# Fitting a nanobody to ribonuclease P protein component 2

The target was ribonuclease P protein component 2 from a Candidatus Bathyarchaeota archaeon: MRRRYMLVKIDSEKGVDGRDFQNAVWSSIICLFGEYGASQVEVNLIEYDREKGTAILRCPHKALSIVRAAMAAITRINNVEAAVHVLLVSGTLRALRKKSEEIFMRGKTKSNMLKQS

The starting binder was a nanobody (VHH): EVQLLESGGGEVQPGGSLRLSCAASGFTFSNYPMSWYRQAPGKQREWVSVILLRGNTFYAESVKGRFTISRDNAKNTLYLQMSSLRAEDTAVYYCAKQKSPFRLSLREENYYWGQGTLVTVKP

The site combined a helical surface with a neighbouring strand. At one end lay the target's charged Asp17, Arg19 and Asp20, followed by a helix face bearing Asn23, Trp26, Ser27, Ile29, Ile30 and Cys31. A further helical stretch, from Glu35 to Gln40, led through a loop containing Glu42 and Val43 into the strand at Asn44 and Leu45.

All structures and effects on binding described here came from computation, not from experiment. Residues are numbered sequentially along each chain, without an antibody numbering scheme. Each candidate was built from the running best and compared with it, beginning with the starting nanobody, which could not be placed reliably on the target.

## The nanobody's binding loops

F58N, in CDR2, was predicted to be harmful. It exchanged an aromatic ring for a small polar amide, removing hydrophobic surface. Neither version had a dependable position on the target, so no particular contact could be blamed.

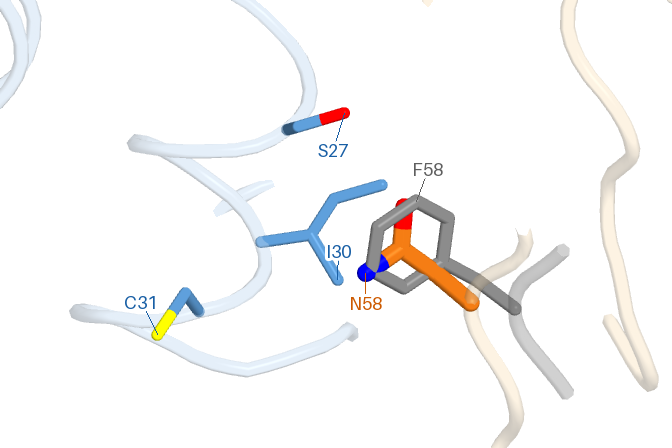
F58N is shown near target Ser27, Ile30 and Cys31, with the old side chain in gray, the new one in orange and target residues in blue. Here and below, any dashes link polar atoms that lie close in one sampled model; the description keeps to bonds found in a majority of the models.

With N110W, in CDR3, predicted affinity decreased. Tryptophan offers a large surface for burial but needs room to fit, and the modelled complex was too uncertain to show whether it had any.

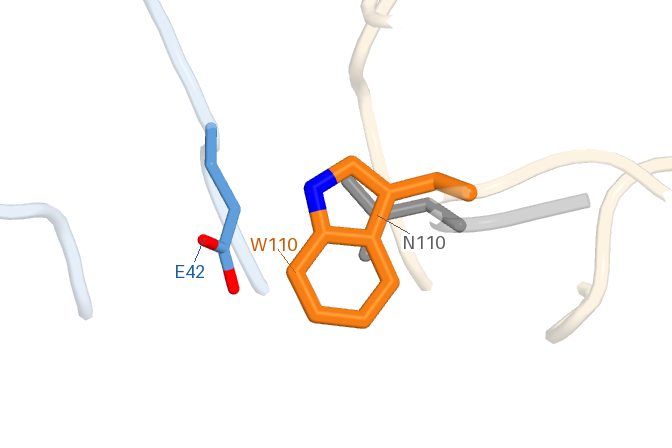
N110W is shown with target Glu42.

The CDR2 substitution R54K came out behind in the prediction. Lysine kept the positive charge but lacked arginine's flat guanidinium group, which can donate several hydrogen bonds. There were no trustworthy contacts to explain the result.

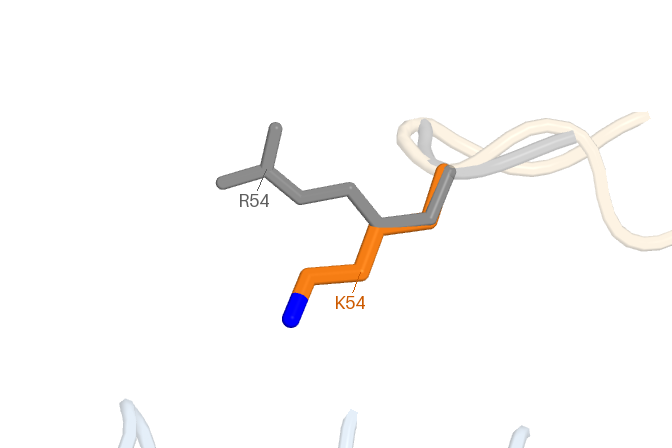
R54K is shown with the old binder overlaid on the new pose and no target residue near enough to draw.

Pairing L52H in CDR2 with F102M in CDR3 reduced predicted binding. One position became more polar, while the other traded a ring for a flexible chain. The placement stayed unresolved, and the two effects could not be separated.

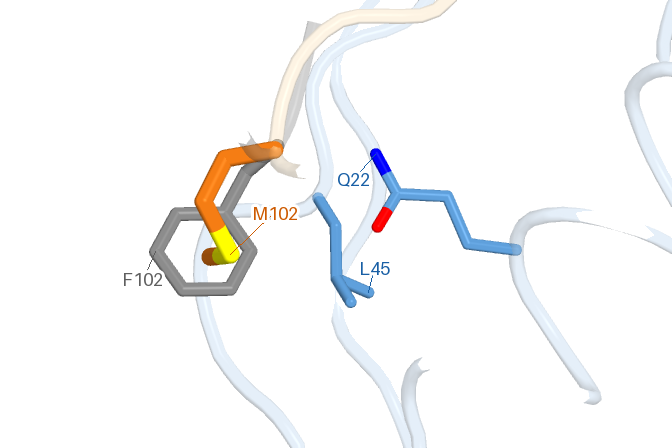
F102M is shown beside target Gln22 and Leu45.

A candidate carrying N31S in CDR1 and L106E in CDR3 fell behind in the prediction. It shortened a polar side chain and put a negative charge in place of a hydrophobic one. With no settled binding mode the cause remained open, and the starting nanobody was still the running best.

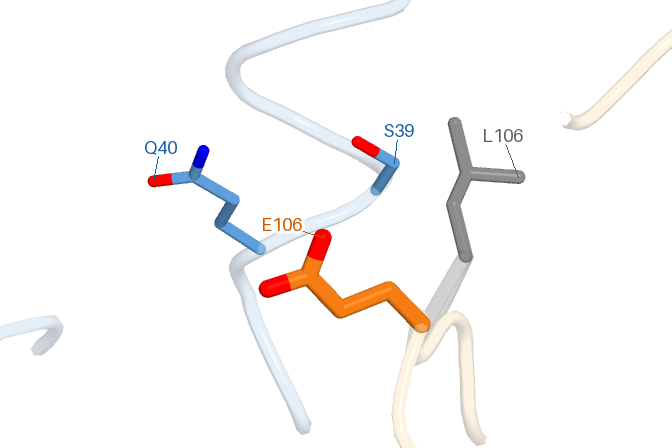
L106E is shown near target Ser39 and Gln40, with the old binder overlaid on the new pose.

## CDR3 between the helix and the strand

L104F increased predicted affinity greatly, and this candidate became the running best. With Leu104 the nanobody had lacked a well-defined position, but with Phe104 it had one. The new ring rested against target Trp26, Ile29, Ile30 and Ala38, while the residue's backbone formed a hydrogen bond with the backbone of target Val43.

Leucine and phenylalanine are both hydrophobic, so the gain probably came from size and shape. A broad, rigid ring may have filled this nonpolar patch more completely, anchoring CDR3 where its backbone could pair with the target's.

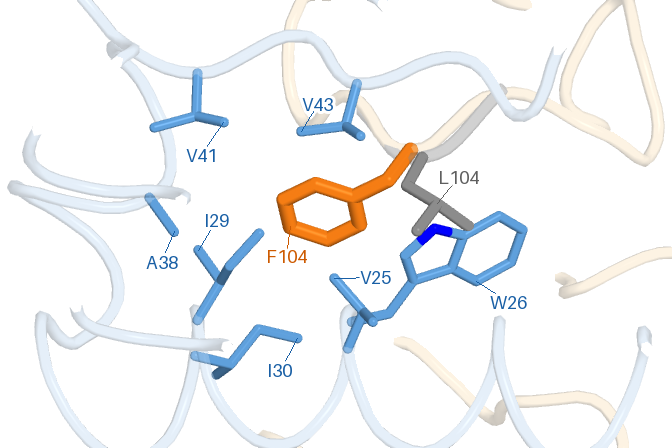
L104F is shown among target Val25, Trp26, Ile29, Ile30, Ala38, Val41 and Val43.

At the adjacent position, R103T was predicted to be helpful and was carried forward. Arg103 had lain against target Glu42 and Asn44, forming a salt bridge with the first and a hydrogen bond with the second. Thr103 kept the packing and the hydrogen bond but gave up the salt bridge. Elsewhere, the binder's Arg54 no longer sat close to the like-charged target Arg19.

Threonine's short, branched side chain suits an extended backbone and has less freedom to lose on binding, which may have outweighed the lost charge pair. Relief of the repulsion at Arg54 was a less certain explanation, since that close approach reappeared in later models.

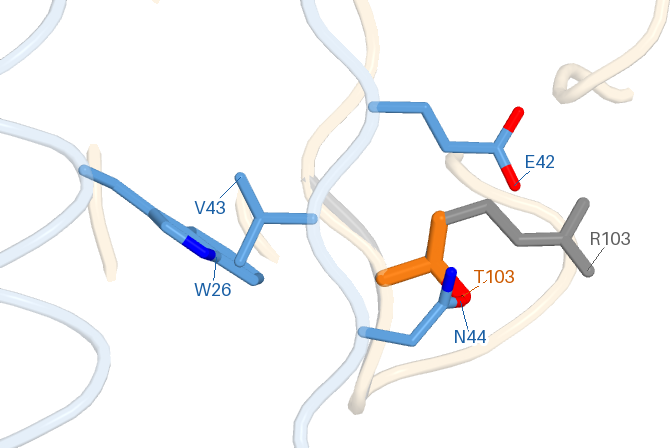
R103T is shown with target Trp26, Glu42, Val43 and Asn44.

## CDR2 at the charged end of the helix

Together, L52N and R54V sharply reduced predicted binding. In the running best, Leu52 lay against target Trp26 and Ser27. Arg54 formed salt bridges with target Asp17 and Asp20, and it met Asn23 through both packing and a backbone hydrogen bond. After the substitutions, the nanobody could no longer be placed with confidence. Valine cannot pair with acidic groups, and asparagine is a poor stand-in for leucine against an aromatic ring, so either change could have contributed.

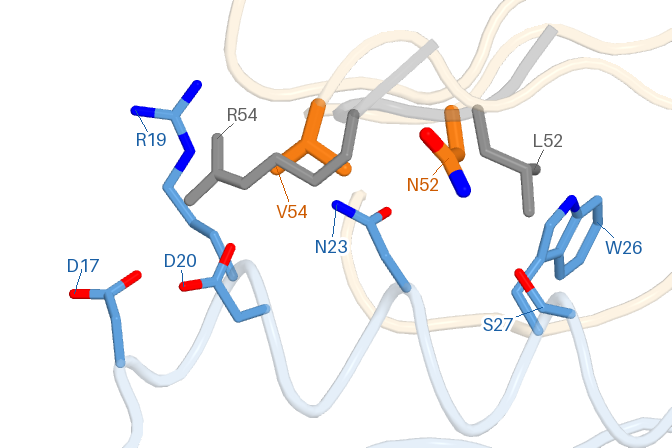
R54V and L52N are shown with target Asp17, Arg19, Asp20, Asn23, Trp26 and Ser27.

R54Y alone came out far behind in the prediction, and the binding mode again became uncertain. Because Leu52 was untouched, this candidate isolated position 54. Tyrosine is large and can form hydrogen bonds, but it offered no positive charge to the two target aspartates, which probably accounted for much of the loss. Charge may not have been the only requirement, since lysine had also fallen short in the starting nanobody.

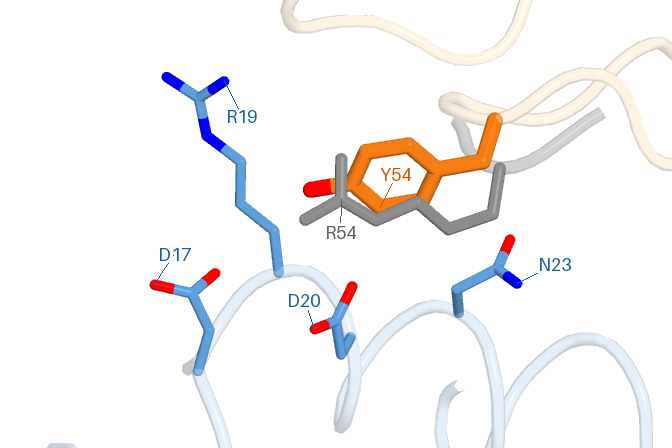
R54Y is shown near target Asp17, Arg19, Asp20 and Asn23.

## CDR3 along the strand

F102L left predicted binding essentially unchanged, and the running best kept Phe102. Both phenylalanine and leucine rested on target Leu45 and made a backbone-to-backbone hydrogen bond with it. The ring therefore seemed dispensable here, perhaps because this position worked largely through its main chain.

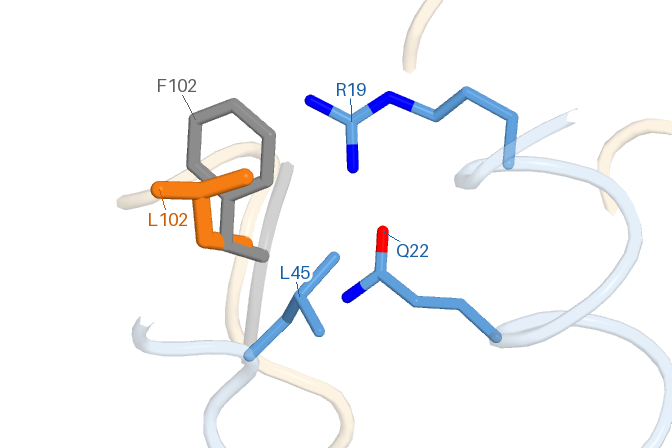
F102L is shown with target Arg19, Gln22 and Leu45.

When F102T was combined with E108P, predicted affinity increased, and both substitutions entered the running best. Thr102 preserved the packing and backbone hydrogen bond with target Leu45, while neither Glu108 nor Pro108 made a lasting contact with the target.

The contacts thus did not explain the gain. Threonine may have favored a strand-like conformation, and proline may have stiffened the loop, but neither was tested alone and the credit belonged to the pair.

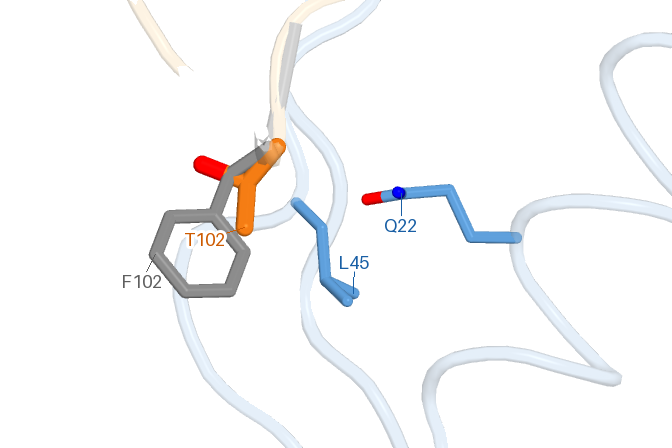
F102T is shown beside target Gln22 and Leu45.

The combination of T103R and P108E, which restored two starting residues, was predicted to be harmful. Arg103 kept the contacts that threonine had made and regained the salt bridge with target Glu42, but it also came near the target's positively charged Arg58. Position 108 still had no steady partner. The result agreed with the earlier preference for Thr103, although losing the proline could also have played a part.

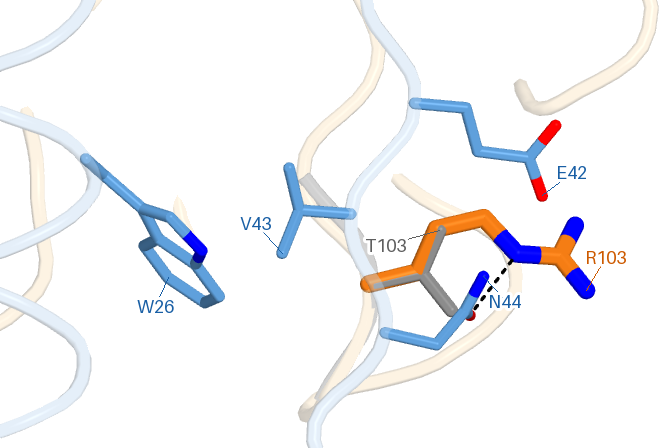
T103R is shown with target Trp26, Glu42, Val43 and Asn44.

## The helix face and the loop around Glu42

Predicted affinity decreased with F58L in CDR2. The binder's Phe58 had spanned target Ser27, Ile30 and Cys31, whereas leucine reached Ser27 and Ile30 but missed Cys31. Nearby contacts shifted too: binder Leu52 lost touch with target Ser27, and Arg54 lost its packing and backbone hydrogen bond with target Asn23.

New contacts from binder Trp47 to target Ile30 and from Arg54 to target Asp20 apparently did not compensate. The ring seemed both to cover the helix face and to help seat the rest of CDR2.

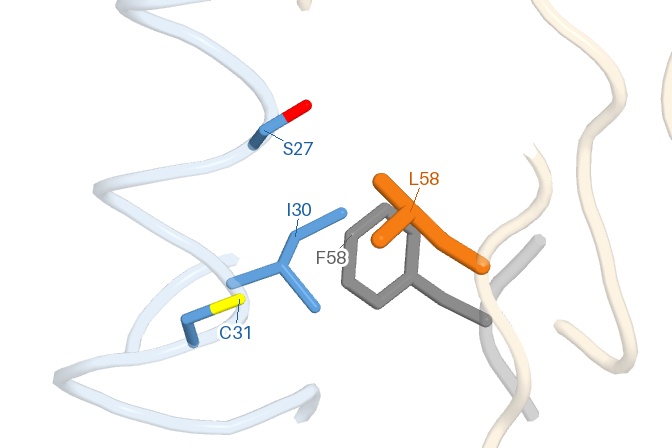
F58L is shown against target Ser27, Ile30 and Cys31.

A candidate with R54G and R107K came out behind in the prediction. Glycine gave up the salt bridges to target Asp17 and Asp20 and only grazed Asn23, which also lost its hydrogen bond with binder Asn56. In CDR3, Arg107 had formed a salt bridge with target Glu42 and a hydrogen bond to the backbone of Gln40. Lys107 made neither and merely brushed target Ser39. Polar contacts disappeared at both ends of the site, so the loss could not be assigned to one substitution.

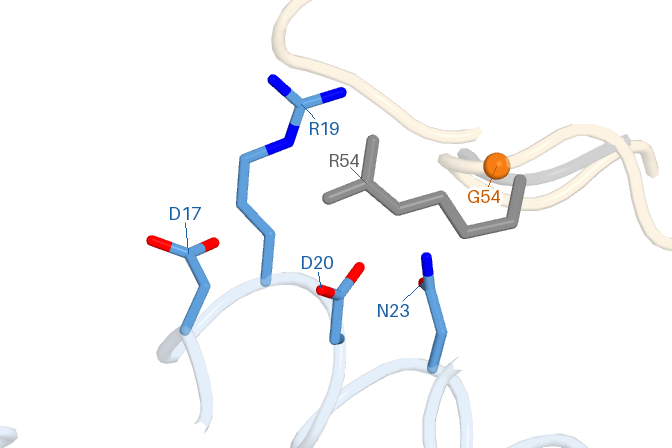
R54G is shown near target Asp17, Arg19, Asp20 and Asn23.

F58T together with R107K was predicted to be very harmful. Of the target residues that Phe58 had covered, Thr58 reached only Ile30, and Lys107 held no steady contact in place of arginine's links to Gln40 and Glu42. The hydrogen bonds from binder Arg54 and Asn56 to target Asn23 also vanished. This fitted the pattern of smaller residues faring poorly at position 58, though the lysine may have added to the drop.

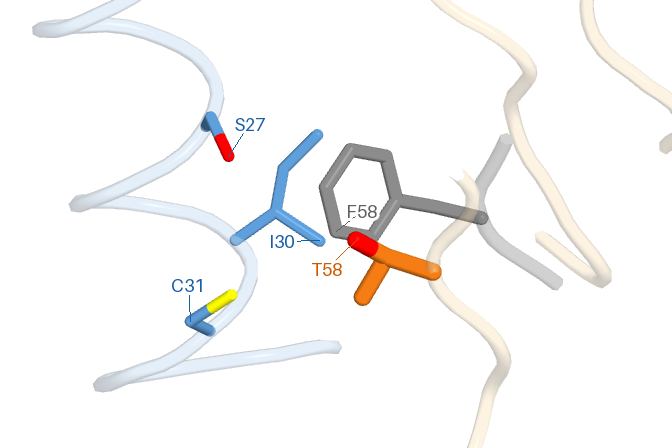
F58T is shown with target Ser27, Ile30 and Cys31.

With T103R and R107K, predicted binding was reduced, and the running best stood. Arg103 retained the packing on target Glu42 and Asn44 and the hydrogen bond to Asn44, and it added a salt bridge to Glu42. Lys107 lost arginine's bonds to Glu42 and Gln40, keeping only a glancing contact with Ser39. In effect the salt bridge moved from position 107 to 103, which appeared to be a poor trade for the threonine and the hydrogen bond to Gln40.

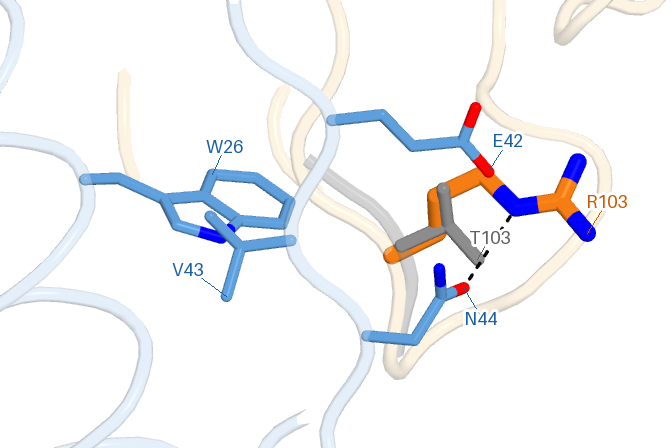
T103R is shown among target Trp26, Glu42, Val43 and Asn44.

## The whole interface

The best design overall carried F102T, R103T, L104F and E108P, all in CDR3: EVQLLESGGGEVQPGGSLRLSCAASGFTFSNYPMSWYRQAPGKQREWVSVILLRGNTFYAESVKGRFTISRDNAKNTLYLQMSSLRAEDTAVYYCAKQKSPTTFSLRPENYYWGQGTLVTVKP

It came out far ahead of the starting nanobody in the prediction, although confidence in its modelled interface was only moderate.

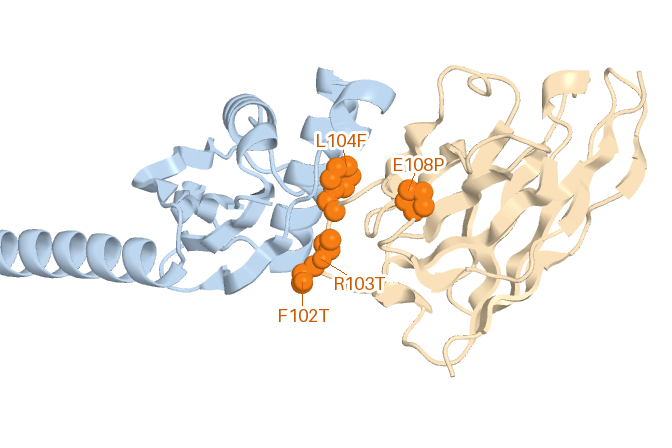
The whole final complex is shown with the target in pale blue, the binder in pale orange and the side chains that differ from the start as orange spheres.

In CDR3, the predictions favored an aromatic anchor beside compact residues that followed the target's strand. Phe104 sat against target Trp26 and Ile29 in the final model, and the backbones of positions 104 and 102 paired with those of target Val43 and Leu45. Threonine was preferred to arginine at 103. Position 102 tolerated leucine, and threonine there was favored in combination with Pro108. Further along, Leu106 lay against target Ala38 and Ser39, and Arg107 engaged Gln40 and Glu42.

In CDR2, the predictions favored keeping phenylalanine at 58 across the helix face and arginine at 54 opposite target Asp17 and Asp20. Binder Leu52 added packing on Trp26 and its neighbours, and Asn56 added a hydrogen bond to Asn23, though neither was tested alone.

The changes to avoid, as far as the predictions went, were shrinking Phe58, replacing Arg54, and restoring arginine at 103 for the sake of a salt bridge. Lysine at 107 also looked unfavorable: it was tried only alongside other substitutions, but it never reproduced arginine's contacts despite carrying the same charge.